Engineer: How does a small protein grip an exposed strand edge beside a helix, where backbone groups, greasy side chains and charges all need partners? That is the problem on this DUF3240 domain-containing protein from Alteromonadales.

The target is: MHNEQLLLTLIVPLELKDEIVDTLISQEQVSGFSLGKIEGYSRNHSHFNISELVEGHRAFYRFEIVIDNSQLDNVKSMLKKACASSNIHYWLMPLIDSGSFNPLPA

The starting 74-residue minibinder is: HPFPEDYEEYSIEFFQQRDSNGDIRYVVELEYRGRNGSEQEHYFIVTEEQFQVMQELDQKGNFEEILRLLRELQ

The predicted pose of the binder on its target:
Amino acid sequence: MHNEQLLLTLIVPLELKDEIVDTLISQEQVSGFSLGKIEGYSRNHSHFNISELVEGHRAFYRFEIVIDNSQLDNVKSMLKKACASSNIHYWLMPLIDSGSFNPLPA
Amino acid sequence: HPFPEDYEEYSIEFFQQRDSNGDIRYVVELEYRGRNGSEQEHYFIVTEEQFQVMQELDQKGNFEEILRLLRELQ
């Protein structure tokens, strides 16, 4: 049995924040997530569609969502619908471990 | 992820949202600014019972206990 969890990170323009938040809240498999405001800018050698989103040093939200690998396809499908025609960059990082510290056993 | 104990300002908000099946999602939103000036938002989807307990704590001004309970959910 593999007990793998992934950190899904999204870089979201300000105008899409609420739609992404609402989509994540609607997913039964999502128990929580975090986001922080960041500023982005382009780098010439890594330039792609990111340069249009960050070229003016625009503010973005970086979302961080811990998900089980078994839920990845479903979550990506729902986020793709929420992003519609927008070019939203994401990446996945495998987690060695994830959880919460509890001072008392359950 | 920074957690509330190392922040300078915070707010806690409570709201409900229906999902596509018509079921209610109970949401606790924690927004804070860290000592380094960072701004972060955390959304916790909780049970109705947890939501009610935390709302009662909020009414009593016991924000430290709310933060403790939210930390246990992560």

Analyst: All structures and binding outcomes here are predicted from modelled complexes, not measured. The binder's third strand pairs with the target's backbone at S31, F33, L35 and K37, while its first two strands cover the target's helix around I25.

Engineer: If R25→Q/Y43→S goes into the binder, is the complex more or less stable?

Analyst: Far less stable, by prediction, with no reliable pose. On strand two, binder R25 hydrogen-bonds to the target's backbone at I25 and Q27. On strand three, Y43 rests against target V21, F33 and L35. Both replacements are shorter, and either could be responsible.

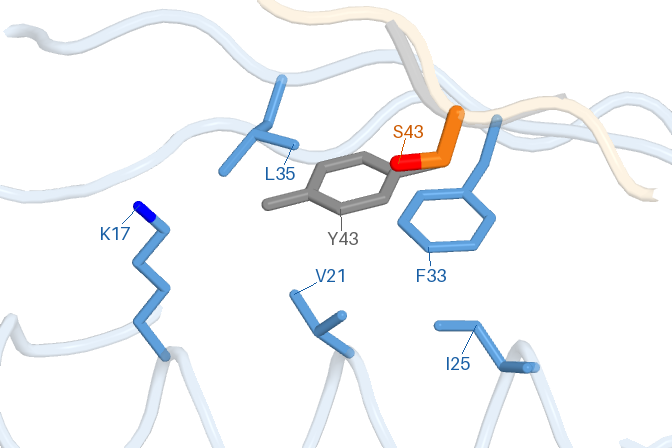
Y43→S laid onto the earlier pose near target V21, F33 and L35, with the old side chain gray, the new one orange and target residues blue. In every panel, a dashed line is a polar contact in that particular model; the text goes by what most predictions agree on, which may be fewer bonds.

Engineer: Does H1→F/Y43→T make the binder less effective?

Analyst: Yes, far less in the prediction, again without a settled pose. Binder H1 has no lasting target contact, so suspicion falls on threonine, probably too small to cover the tyrosine's hydrophobic patch.

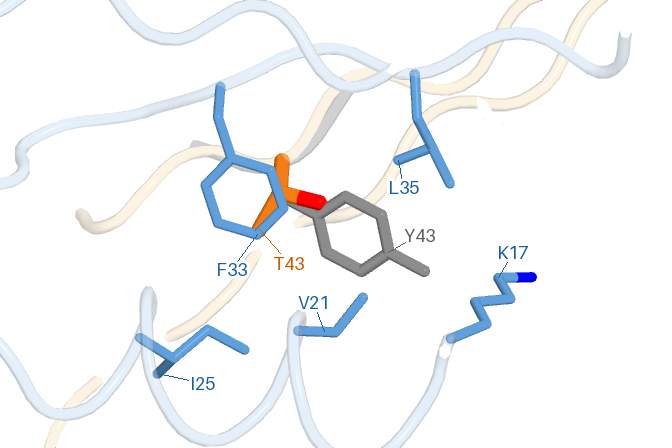
Y43→T laid onto the earlier pose near target V21, F33 and L35.

Engineer: Is E41→K/Y43→I affinity-enhancing, affinity-reducing or neutral?

Analyst: Predicted affinity-reducing, and the pose is uncertain. Binder E41, on strand three, forms a salt bridge with target K17, which lysine cannot do. Isoleucine is hydrophobic but lacks tyrosine's broad ring. Both losses may matter.

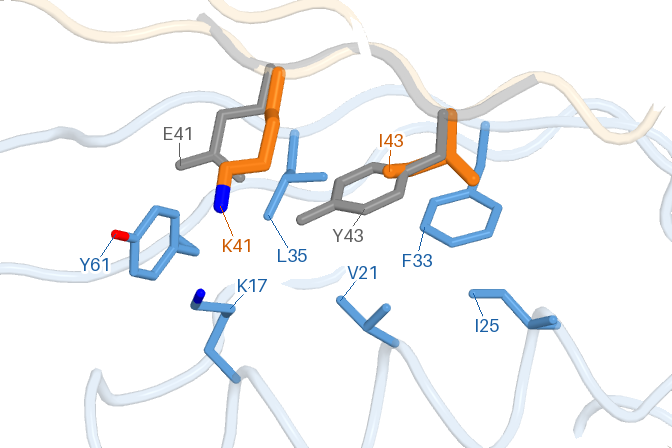
Y43→I/E41→K near target K17, V21, F33 and L35.

Engineer: What does Q17→K/E72→A do to predicted binding?

Analyst: Improvement. On strand one, binder Q17 hydrogen-bonds to the backbone of target D22; lysine instead forms a salt bridge with D22 and still lies against I25. In the binder's second helix, E72 only grazes the target's tail, whereas alanine nestles against P103 and L104 and makes a backbone hydrogen bond to S100. Either could help, and both enter the running best.

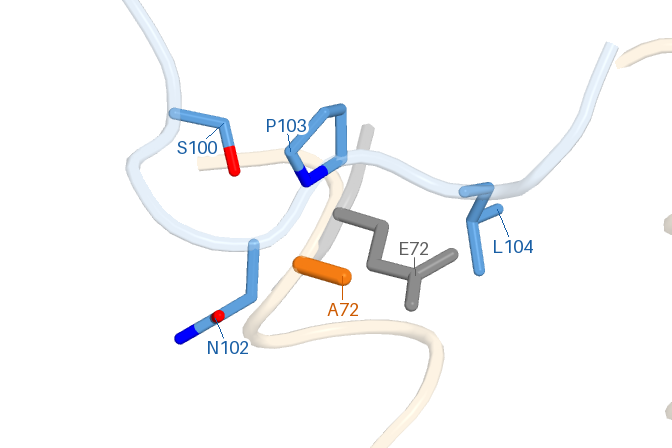
E72→A beside target S100, P103 and L104.

Engineer: With Y32→V/I45→M, is the complex more or less stable?

Analyst: More stable, as modelled. Binder position 32, on strand two, has no persistent target contact either way. On strand three, I45 touches target S31; methionine keeps that backbone pairing and also reaches V30, G32 and F33. Its flexible chain plausibly fits better, though the swap isn't tested alone. Binder A72 loses touch with target P103, and binder D19 now sits near the like-charged target E28. Both swaps carry forward.

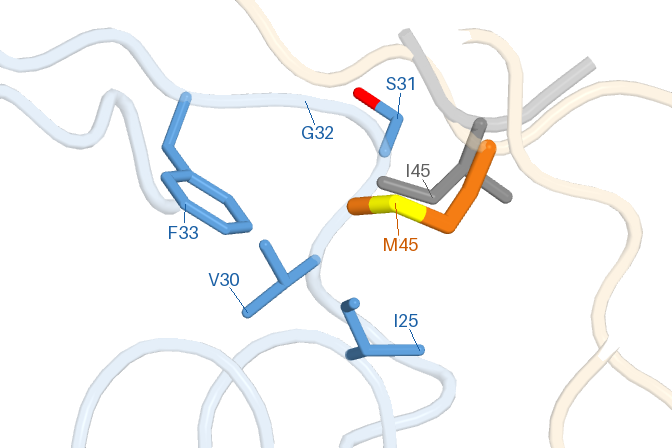
I45→M beside target V30, S31, G32 and F33.

Engineer: Does E39→K/E41→M weaken the binder?

Analyst: Yes, it is predicted to. Binder position 39, on strand three, only brushes the target before and after. M41 preserves the backbone pairing and packing with target L35 but gives up the salt bridge to target K17, the likeliest cost.

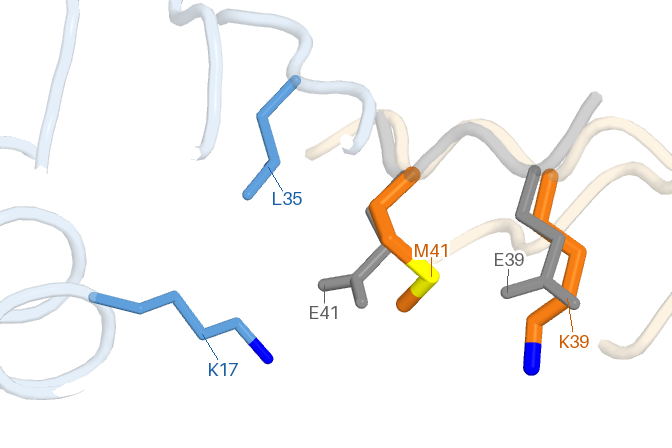
E41→M/E39→K near target K17 and L35.

Engineer: How would you categorise D23→N/F44→L?

Analyst: Affinity-neutral in the prediction. Binder position 23, on strand two, stays clear of the target, and either side chain at 44, on strand three, just skims target S31 and G32. Hydrogen bonds gained elsewhere bring no evident benefit, and neither swap is kept.

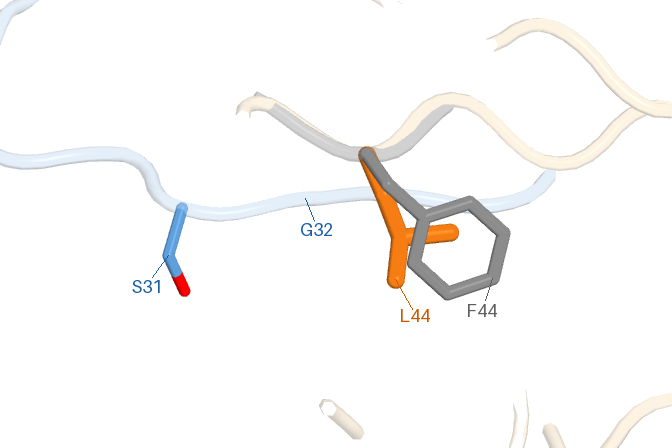
F44→L beside target S31 and G32.

Engineer: A verdict on the predicted effect of F15→W/F44→L?

Analyst: Decline. On strand one, binder F15 leans on target I25, and so does tryptophan. L44 again makes little contact and was tolerated in the previous pair, so the larger ring is the suspect, though the contacts don't show why.

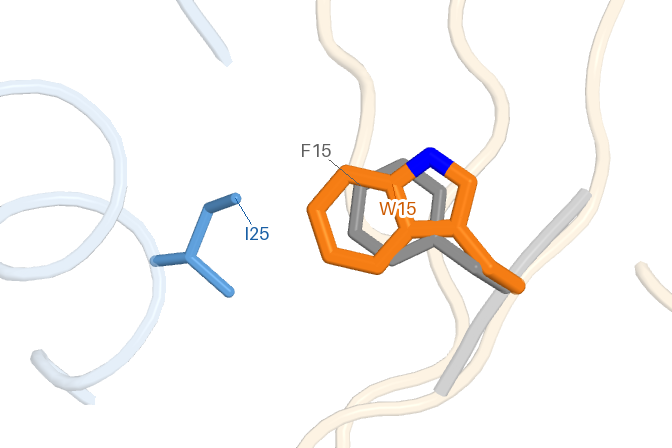
F15→W against target I25.

Engineer: Would R25→Y/R68→M leave the complex more or less stable?

Analyst: Much less stable, as computed. In the running best, binder R25 hydrogen-bonds to the target's backbone at I25, Q27 and V30. Tyrosine still packs there but trades those bonds for one to S26, and binder S20 loses its backbone bond to that residue. In the second helix, M68 also loses the arginine's contact with target L104, so the blame may be shared.

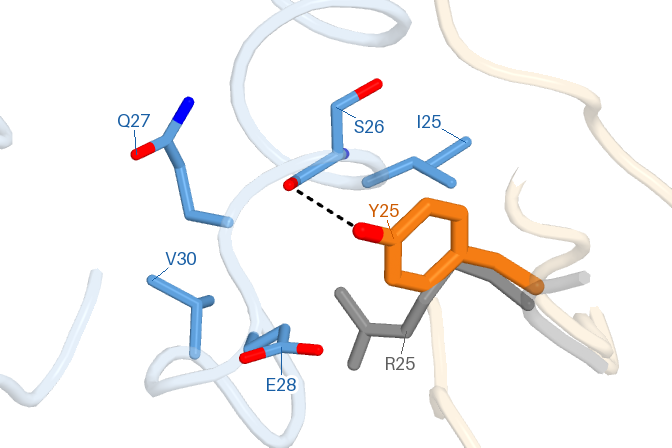
R25→Y near target I25, S26, Q27, E28 and V30.

Engineer: Is the binder less effective with N21→A/M45→K?

Analyst: Yes, according to the prediction. Binder N21, in a loop, loses only a glancing contact with target E28. K45 gives up methionine's packing on target G32 and F33 and hydrogen-bonds to the backbone of I25, Q27 and V30. Binder R25 already serves those groups and loses its bond to I25, so the two cations may compete.

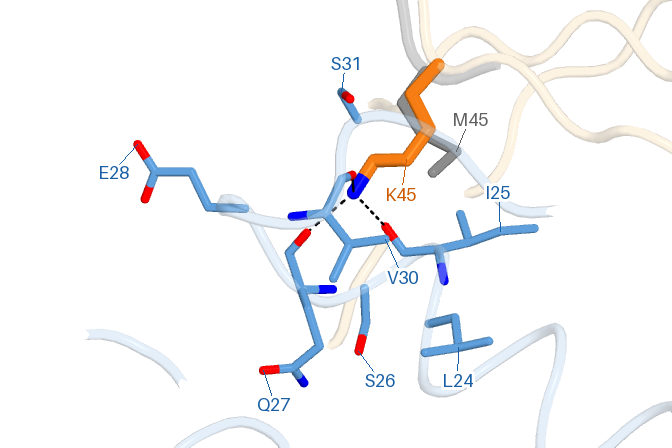
M45→K near target I25, Q27, V30 and S31.

Engineer: Which affinity category fits E39→H/E41→K?

Analyst: Affinity-reducing, by prediction. Binder H39 gains backbone pairing with target K37, and K41 keeps its pairing with L35. But the salt bridge to target K17 becomes a meeting of positive charges. Every variant that removes this glutamate has fared worse, suggesting that its charge matters.

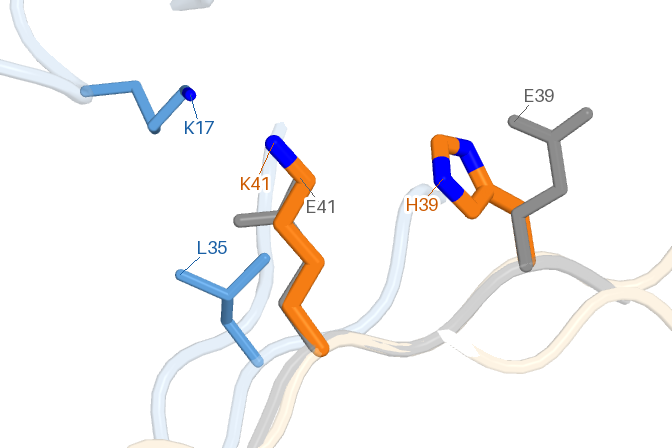
E41→K/E39→H near target K17 and L35.

Engineer: Sum up the predicted binding effect of H1→Y/R25→Q.

Analyst: Decline. Binder position 1 remains away from the interface. Q25 still touches target I25 but loses arginine's hydrogen bonds to the backbone and its contact with E28. Arginine's reach and branched, hydrogen-donating tip seem hard to replace.

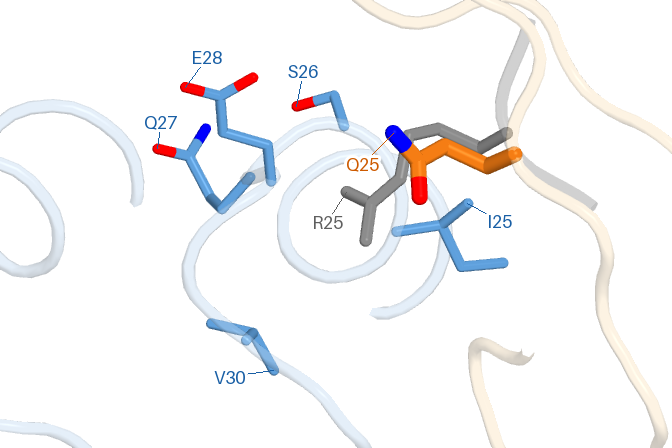
R25→Q near target I25, Q27, E28 and V30.

Engineer: What happens to the complex's stability with N36→D/Q74→N?

Analyst: It is expected to stay about the same. Binder loop position 36 makes no regular target contact. At the binder's end, Q74 grazes target G99, while asparagine pairs with the backbone of S100. That peripheral bond apparently adds little, and the running best stands.

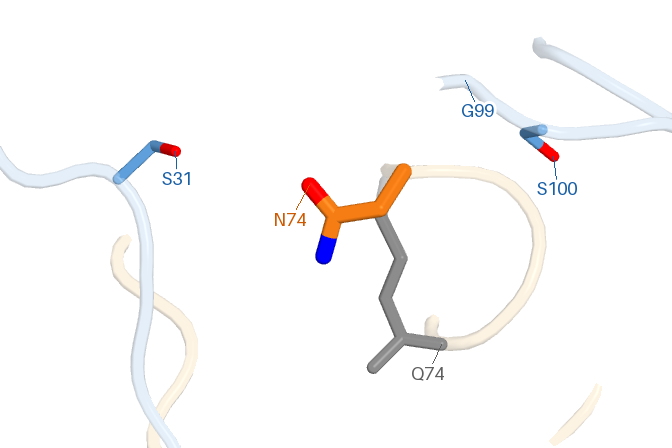
Q74→N near target G99 and S100.

Engineer: Does S20→Y/M45→N reduce the binder's effectiveness?

Analyst: Yes, sharply, in the prediction. Binder loop residue S20 has a backbone bond with target S26, which tyrosine exchanges for packing on S26 and M78. N45 hydrogen-bonds to the backbone of target I25 and V30 but loses packing on V30, G32 and F33, while binder R25 loses its bonds to I25 and Q27. As with lysine, a polar group at 45 may intrude on the arginine, though Y20 could also contribute.

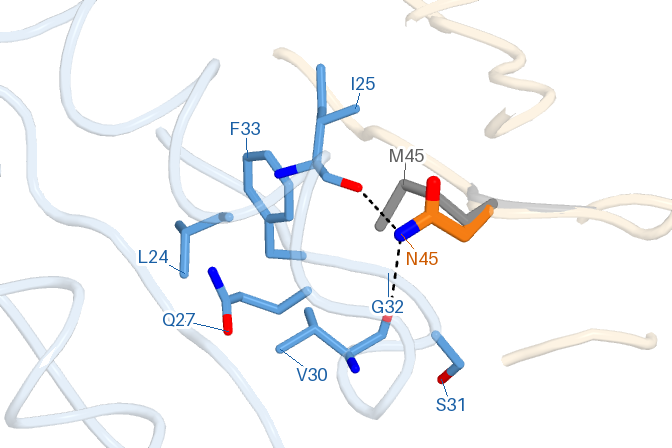
M45→N near target I25, V30, S31 and F33.

Engineer: Where does Y43→D/R71→K fall for affinity?

Analyst: It is predicted to be strongly affinity-reducing, with no dependable pose. Binder R71, in the second helix, hardly meets target S100, and lysine keeps its charge. The likelier cause is aspartate, which replaces an aromatic ring with a small charged group at the target's hydrophobic patch.

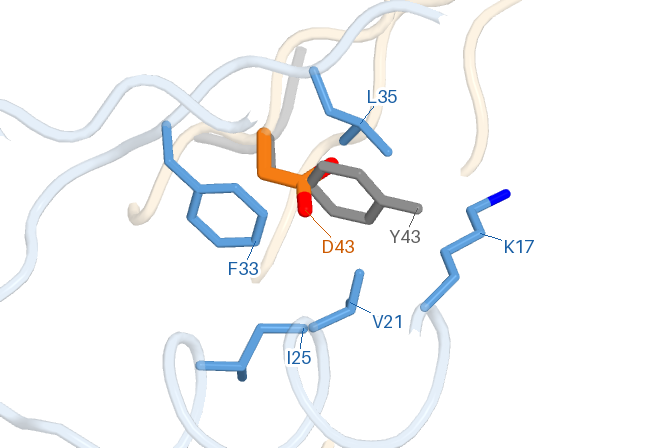
Y43→D laid onto the earlier pose near target V21, F33 and L35.

Engineer: And, the predicted consequence of D19→G/D23→N?

Analyst: Improvement. On strand one, binder D19 touches target S26 but sits near the negative E28. Glycine gives up most of that contact and removes the repulsion. Binder S20 gains a hydrogen bond to the backbone of target S26, and Y43 now reaches target I25. N23 stays off the interface and was earlier part of a neutral pair, so glycine is the more plausible contributor. Both swaps are kept.

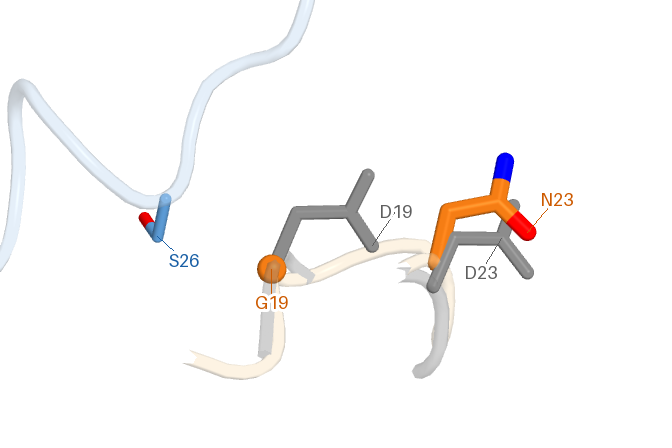
D19→G/D23→N with target S26.

Engineer: Which design is best overall?

Analyst: That one, combining Q17→K/D19→G/D23→N/Y32→V/I45→M/E72→A. It is predicted to bind far better than the start, with a confidently modelled interface.

Its sequence is: HPFPEDYEEYSIEFFQKRGSNGNIRYVVELEVRGRNGSEQEHYFMVTEEQFQVMQELDQKGNFEEILRLLRALQ

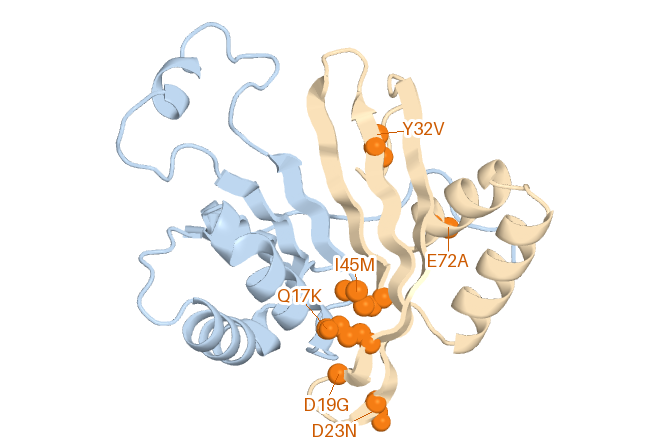
The whole final complex, with the target pale blue, the binder pale orange and side chains that differ from the start as orange spheres.

Engineer: So what does this target want from a binder?

Analyst: The predictions favor a strand paired with target S31, F33 and L35. It carries an acid at binder position 41 for target K17, tyrosine at 43 over target V21, I25, F33 and L35, and a flexible hydrophobe such as methionine at 45. Binder H42 adds a hydrogen bond to target S34.

Around the target's helix, they favor binder F15 and V27 against I25, lysine at 17 for D22, and arginine at 25 for the backbone of I25, Q27 and V30. Small, uncharged residues appear to suit binder positions 19, near target E28, and 72, near target P103.

They disfavor losing the ring at 43, the acid at 41 or the arginine at 25, along with polar side chains at 45 and probably tryptophan at 15. Because every swap comes paired with another, these individual preferences remain inferences.